Target, a lipoate–protein ligase from the TACK group of archaea (possibly a single domain of it): MRRTSMGKTLKVEMTMNVSEGRIVNVTISGDFFAYPSETLEELELEIRGKTVEEALKIIDDYEGRVKLVGASLQDVKQLIQQAGREKPDRKSPA

Starting nanobody: EVQLQESGGGLVQAGGSLRLSCAASGSLSSYDFMGWYRQAPGKQREVVAVIIPGFRLKYVDSVKGRFTISRDNAKNTVYLQMNSLKPEDTAVYYCNVEYLRNSGATEWGKGTLVTVSS

The two are predicted to dock like this:
């Protein structure tokens, strides 16, 4: 299942296996520059097969390994978190 | 920690040119990233052009071929040459320097207004 989460300069496109709650694929794009650019691709590959929670922790480990110019890894985390919550919160009232 | 001051903004007709300057209070040699951002009314600040390690120049698509970023280390100054200006280039332009490592400080100037009239 494909999900898209968009900020003003940043877009996250994410495909999820809903029955497993795991990320199948993610693409991070927008008006920003990654340095090194190959490290952002490595991040995208590393979060494949992970839950959203696991992906957020992996992104934290990339702080200091890749620099986004014009965006931030915190922005990426927020968009991934939002894409993971596209369905309504089904938590009981109590 | 350096302080940055932008200058060179103003009112210009579409198709015209401006050169922005960003003067630093000290050496820029220790910074890994030097760049120009802009913020149009009602929009978030966006990157325009940046010098990244290896002295490589990067531009957003909307300004490629029209804008040129450069630096003069002897003058501790970063420039943005803006040619073929369009009304959509109207914004406050900010200069920025950053370190690669997570402990590095990021420094911003106060901005210089560029208005491009049709």

The site on the target comprises strand residues Met6, Thr9, Phe33, Tyr35, Lys67 and Val69 and loop residues Asp31, Phe32, Pro36, Gly64, Arg65, Val66 and Gly70. Numbering is sequential along each chain, without an antibody scheme, and both chains have a Phe33. All structures and binding outcomes here are computed, and none comes from an assay.

The first candidate carries N102D in CDR3 and scores level with the starting design. Neither asparagine nor aspartate keeps steady contact with the target, so the starting design remains the current lead.

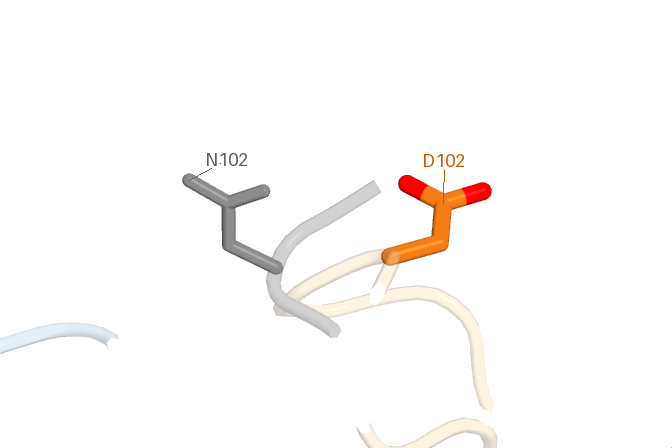
N102D, with the old binder overlaid on the new pose and no target residue in range; close-ups show old side chains gray, new ones orange and target residues blue. Dashes in these pictures mark polar contacts in a single prediction; a bond that most other predictions lack is treated as absent in the text.

L100F, in CDR3, outperforms the current lead in silico. The leucine only grazes target Tyr35 and Lys67, whereas phenylalanine packs against both and against Pro36, Arg65 and Val66. Its broad ring probably covers this nonpolar surface more fully, as lysine and arginine have hydrocarbon stems. Binder framework residue Tyr37 also gains packing and a backbone hydrogen bond with target Gly70. This candidate becomes the current lead.

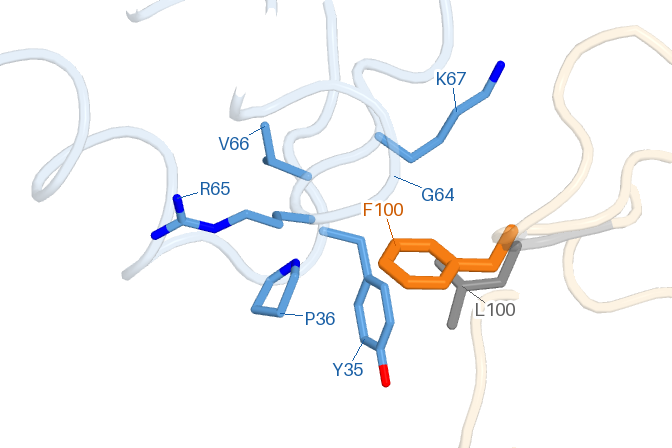
L100F among target Tyr35, Pro36, Gly64, Arg65, Val66 and Lys67.

F33V in CDR1 with Y59D in CDR2 gives a far poorer predicted binder, with no reliable pose. In the current lead, binder Phe33 rests against target Tyr35, Lys67 and Val69, while binder Tyr59 just brushes target Phe33. Valine may be too short to replace the ring, but the two mutations cannot be separated.

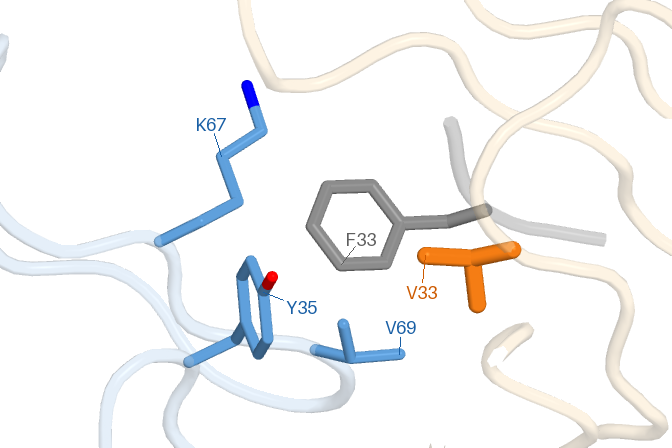
F33V with target Tyr35, Lys67 and Val69.

Y59F with the CDR3 mutation E98S leaves predicted binding about the same, and neither is kept. Binder position 59 still skims target Phe33. Serine gives up the salt bridge from binder Glu98 to target Lys67, suggesting that this charge pair contributes little, unless Y59F offsets its loss.

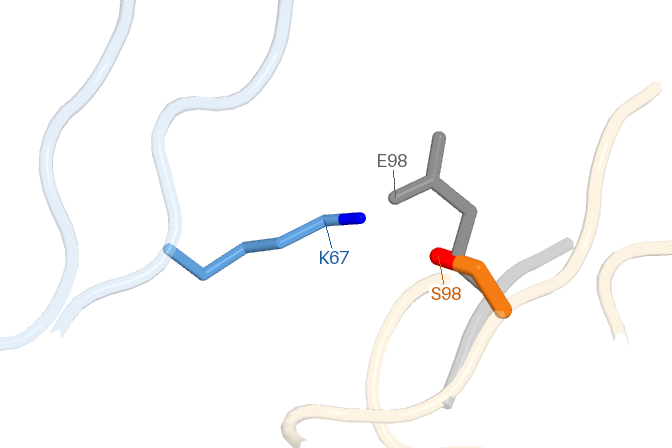
E98S beside target Lys67.

F33W scores far below the current lead. The complex can no longer be modelled with confidence. Tryptophan is aromatic too, but its double ring may not fit the space beside target Tyr35, Lys67 and Val69.

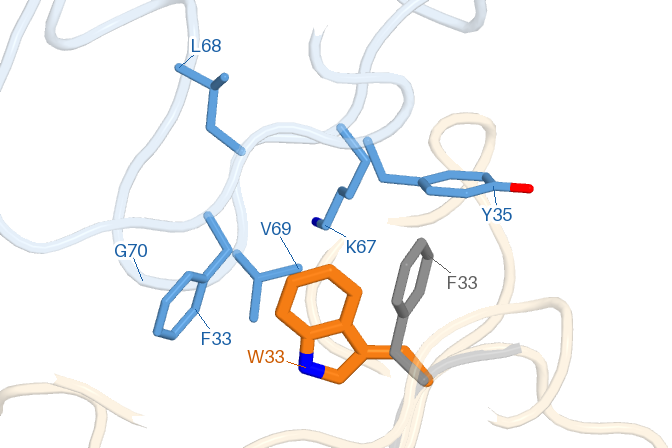
F33W overlaid on the earlier pose, with target Phe33, Tyr35, Lys67, Leu68, Val69 and Gly70.

F55D in CDR2 with A105R in CDR3 yields a better predicted binder. Neither position holds a steady contact before or after, so the contacts do not explain the gain, and neither mutation can be credited alone. Both are carried forward.

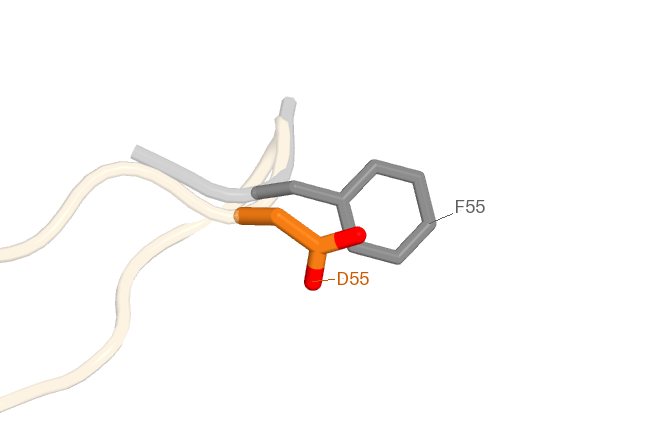
F55D, with no target residue near enough to draw.

A candidate combining K58Y in CDR2 with N102Y underperforms the current lead in silico. Binder Lys58 lies against target Phe33, but its replacement moves to Val69 and Gly70, while binder Tyr102 grazes target Gly64. The pose shifts: binder Ile52 and Arg56 now meet target Phe33, Val47 leaves it, and Tyr37 loses its packing on target Gly70. Binder Asp61 replaces Glu46 as the like charge near target Asp31. The new arrangement apparently fits less well.

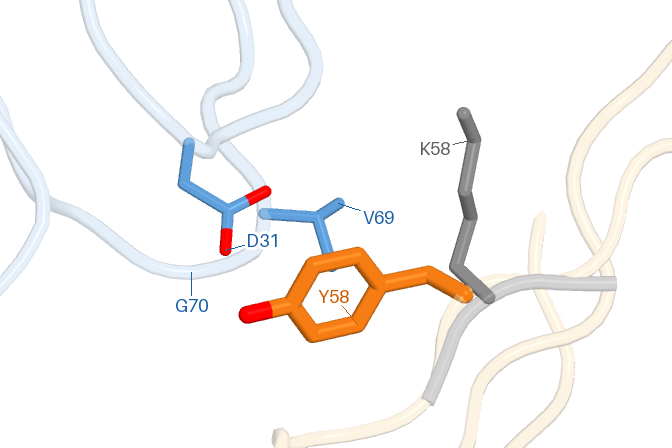
K58Y with target Asp31, Val69 and Gly70, the old binder overlaid on the new pose.

With F33L, the design is a much poorer predicted binder. Leucine retains target Lys67 but loses Tyr35 and Val69. Binder Tyr37 also stops packing against target Gly70, and binder Phe100 against Pro36 and Arg65. Hydrophobicity alone seems insufficient, and the flat ring may help seat its neighbours.

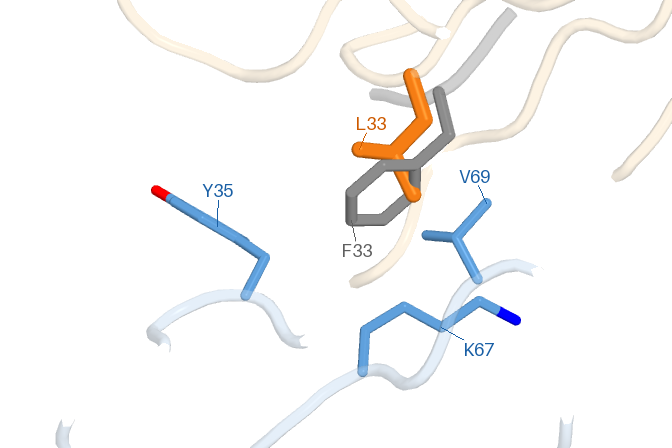
F33L with target Tyr35, Lys67 and Val69.

The CDR2 pair V50W and K58F falls far below the current lead in silico. No dependable pose emerges. Binder Val50 normally sits against target Phe33 and Val69, with Lys58 also on that Phe33, so two added aromatic groups plausibly crowd the patch.

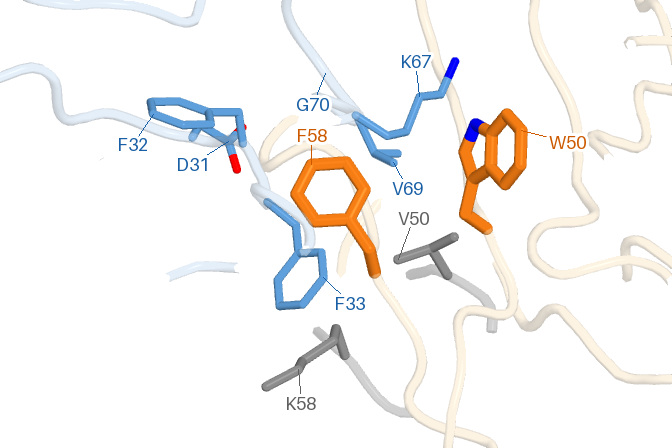
V50W and K58F with target Asp31, Phe32, Phe33, Lys67, Val69 and Gly70.

F33Y with E98D scores far below the current lead and leaves the pose uncertain. One mutation adds a hydroxyl to the ring facing target Tyr35, Lys67 and Val69, and the other shortens the acid that pairs with Lys67. This candidate alone cannot assign the loss.

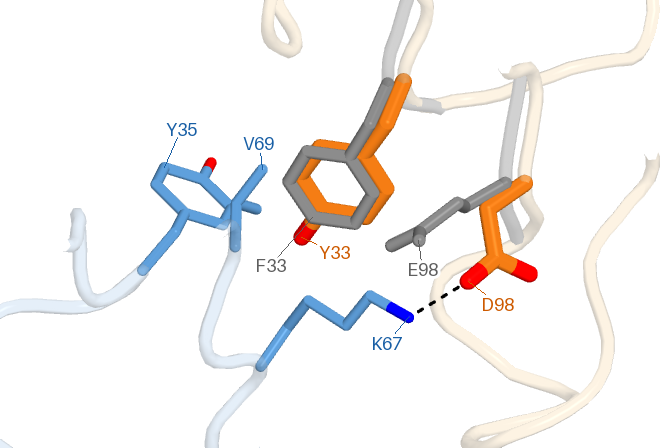
F33Y and E98D with target Tyr35, Lys67 and Val69.

R56I, in CDR2, makes little difference to predicted binding and is not adopted. Neither the charged nor the hydrophobic side chain engages the target steadily.

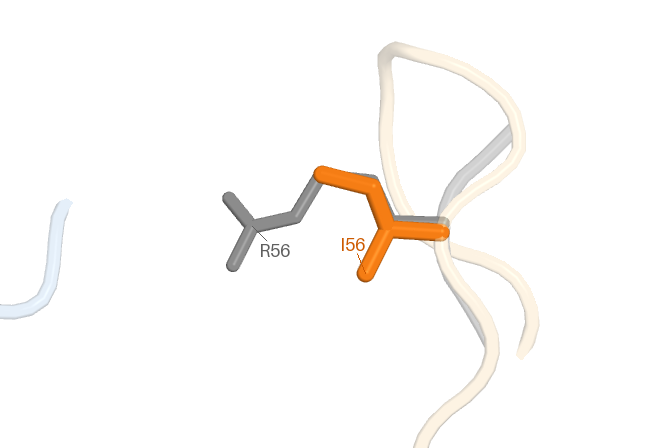
R56I, with no target residue near enough to draw.

N102D together with S103P, both in CDR3, outperforms the current lead in silico. Binder position 102 remains without steady contact, and Pro103 lightly touches target Lys67, which the serine did not. N102D alone was neutral in the starting design, which hints that proline helps, perhaps by stiffening the loop that carries Phe100. S103P is not tested alone, however. The pair is carried forward.

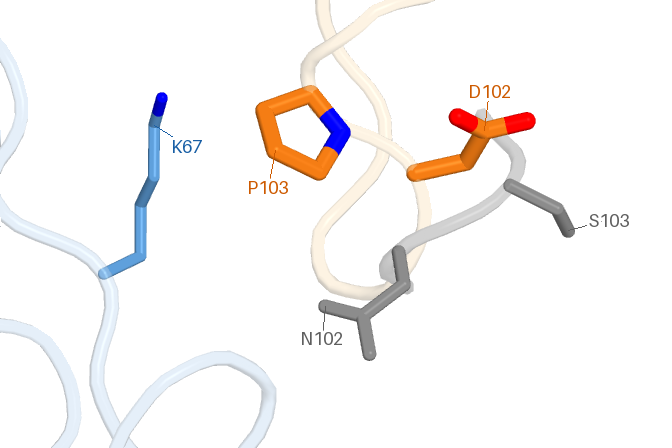
N102D and S103P with target Lys67, the old binder overlaid on the new pose.

P53M, in CDR2, makes a poorer predicted binder. Methionine packs against target Tyr35 as proline does, and binder Ile52 and Gln44 gain contacts with target Tyr35 and Lys8, respectively. These contacts do not explain the decline, which may reflect the loss of proline's backbone restraint.

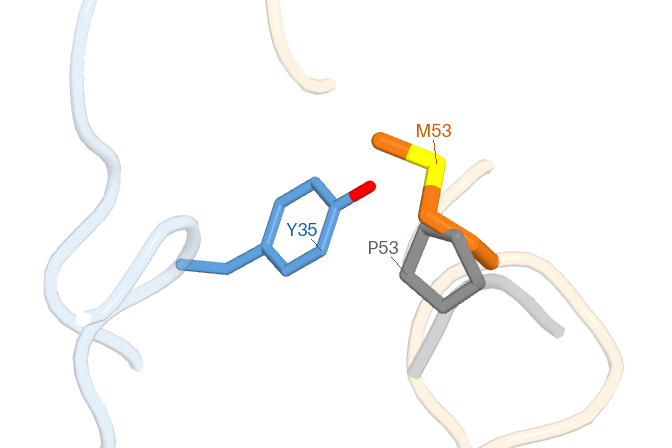
P53M beside target Tyr35.

F33Y, on its own, scores far below the current lead. Again there is no trustworthy pose, so this mutation could account for the earlier loss with E98D. The hydroxyl may be too bulky or too polar for the space by target Tyr35, Lys67 and Val69.

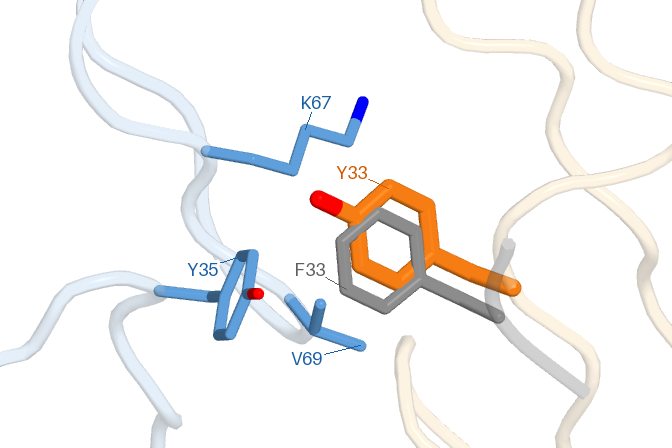
F33Y with target Tyr35, Lys67 and Val69.

P53K with Y59V underperforms in silico. Lysine keeps the contact with target Tyr35, binder Ile52 joins it, and valine still only brushes target Phe33. The result fits a preference for proline at binder position 53, although Y59V may contribute.

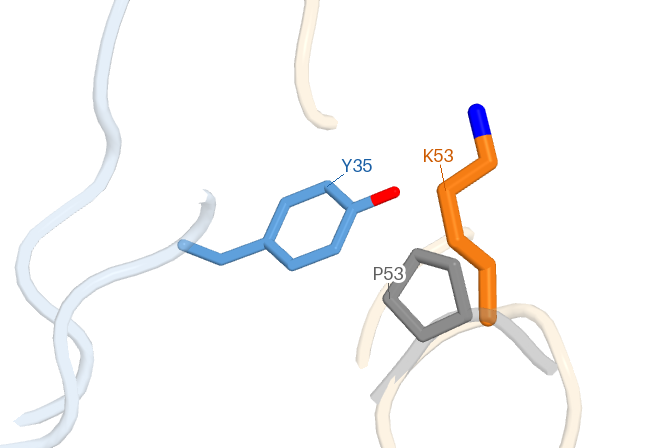
P53K beside target Tyr35.

E98Y with F100M produces a far poorer predicted binder. Tyrosine trades the salt bridge to target Lys67 for packing. Methionine lies along target Gly64, Arg65, Val66 and Lys67 but lacks the phenylalanine's contacts with Tyr35 and Pro36. Losing that ring is a plausible cause, though the bulk at position 98 could also matter.

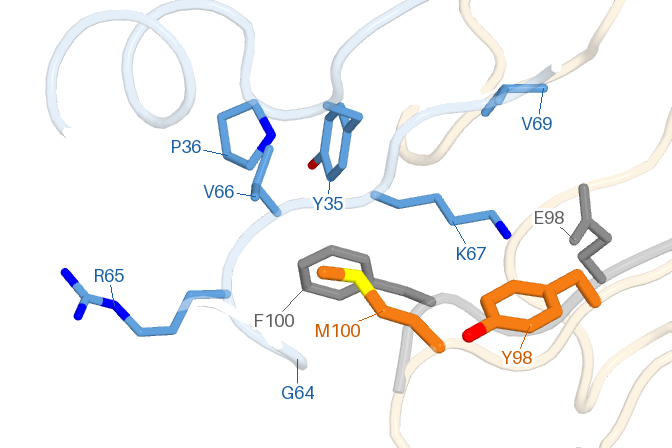
E98Y and F100M with target Tyr35, Pro36, Gly64, Arg65, Val66, Lys67 and Val69.

F33P with the CDR2 mutation I52L scores far below the current lead, with no credible pose. Binder Ile52 makes only glancing contact with target Tyr35, so removal of the Phe33 ring is the likelier cause, though it is not isolated here.

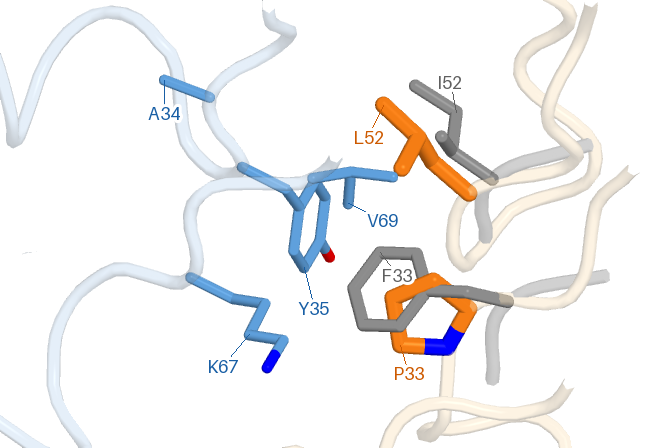
F33P and I52L with target Ala34, Tyr35, Lys67 and Val69.

F33G with E98Q underperforms by a wide margin in silico. Glycine makes no steady contact, and glutamine only grazes target Lys67 and Val69. Binder Tyr37 loses both its hydrogen bond and its packing with target Gly70, and binder Val50 leaves target Val69. As with F33L, the damage spreads beyond the mutated site.

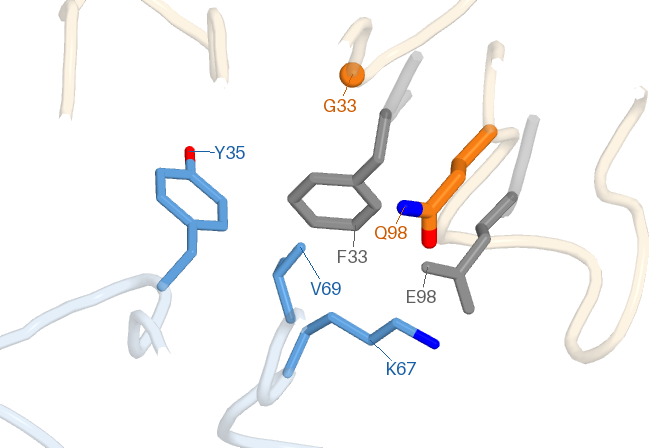
F33G and E98Q with target Tyr35, Lys67 and Val69.

The best design overall carries F55D, L100F, N102D, S103P and A105R. It is a far better predicted binder than the starting nanobody, and its interface is modelled with moderate confidence.

Final sequence: EVQLQESGGGLVQAGGSLRLSCAASGSLSSYDFMGWYRQAPGKQREVVAVIIPGDRLKYVDSVKGRFTISRDNAKNTVYLQMNSLKPEDTAVYYCNVEYFRDPGRTEWGKGTLVTVSS

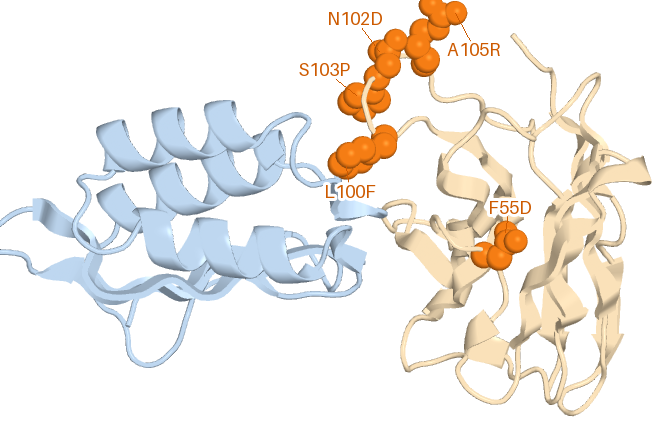
The final complex, with the target pale blue, the binder pale orange and side chains that differ from the start as orange spheres.

For this target, the predictions favor two phenylalanines on the binder. Phe33 lies against target Tyr35, Lys67 and Val69, and every candidate that replaces it, whether with something smaller, larger or more polar, fares far worse. Phe100 covers target Tyr35, Pro36 and Arg65 through Lys67, where leucine reaches less of the surface.

Around target Phe33, the favored design keeps compact valines at binder positions 47, 50 and 60, along with Lys58. It also keeps Pro53 against target Tyr35, and Tyr37 hydrogen-bonded to the backbone of target Gly70. The salt bridge from binder Glu98 appears less important than this packing, and the gains involving positions 55, 102, 103 and 105 have no clear basis in contacts. The predictions argue against replacing either phenylalanine, against long flexible side chains at position 53 and, more tentatively, against aromatic bulk at positions 50 and 58.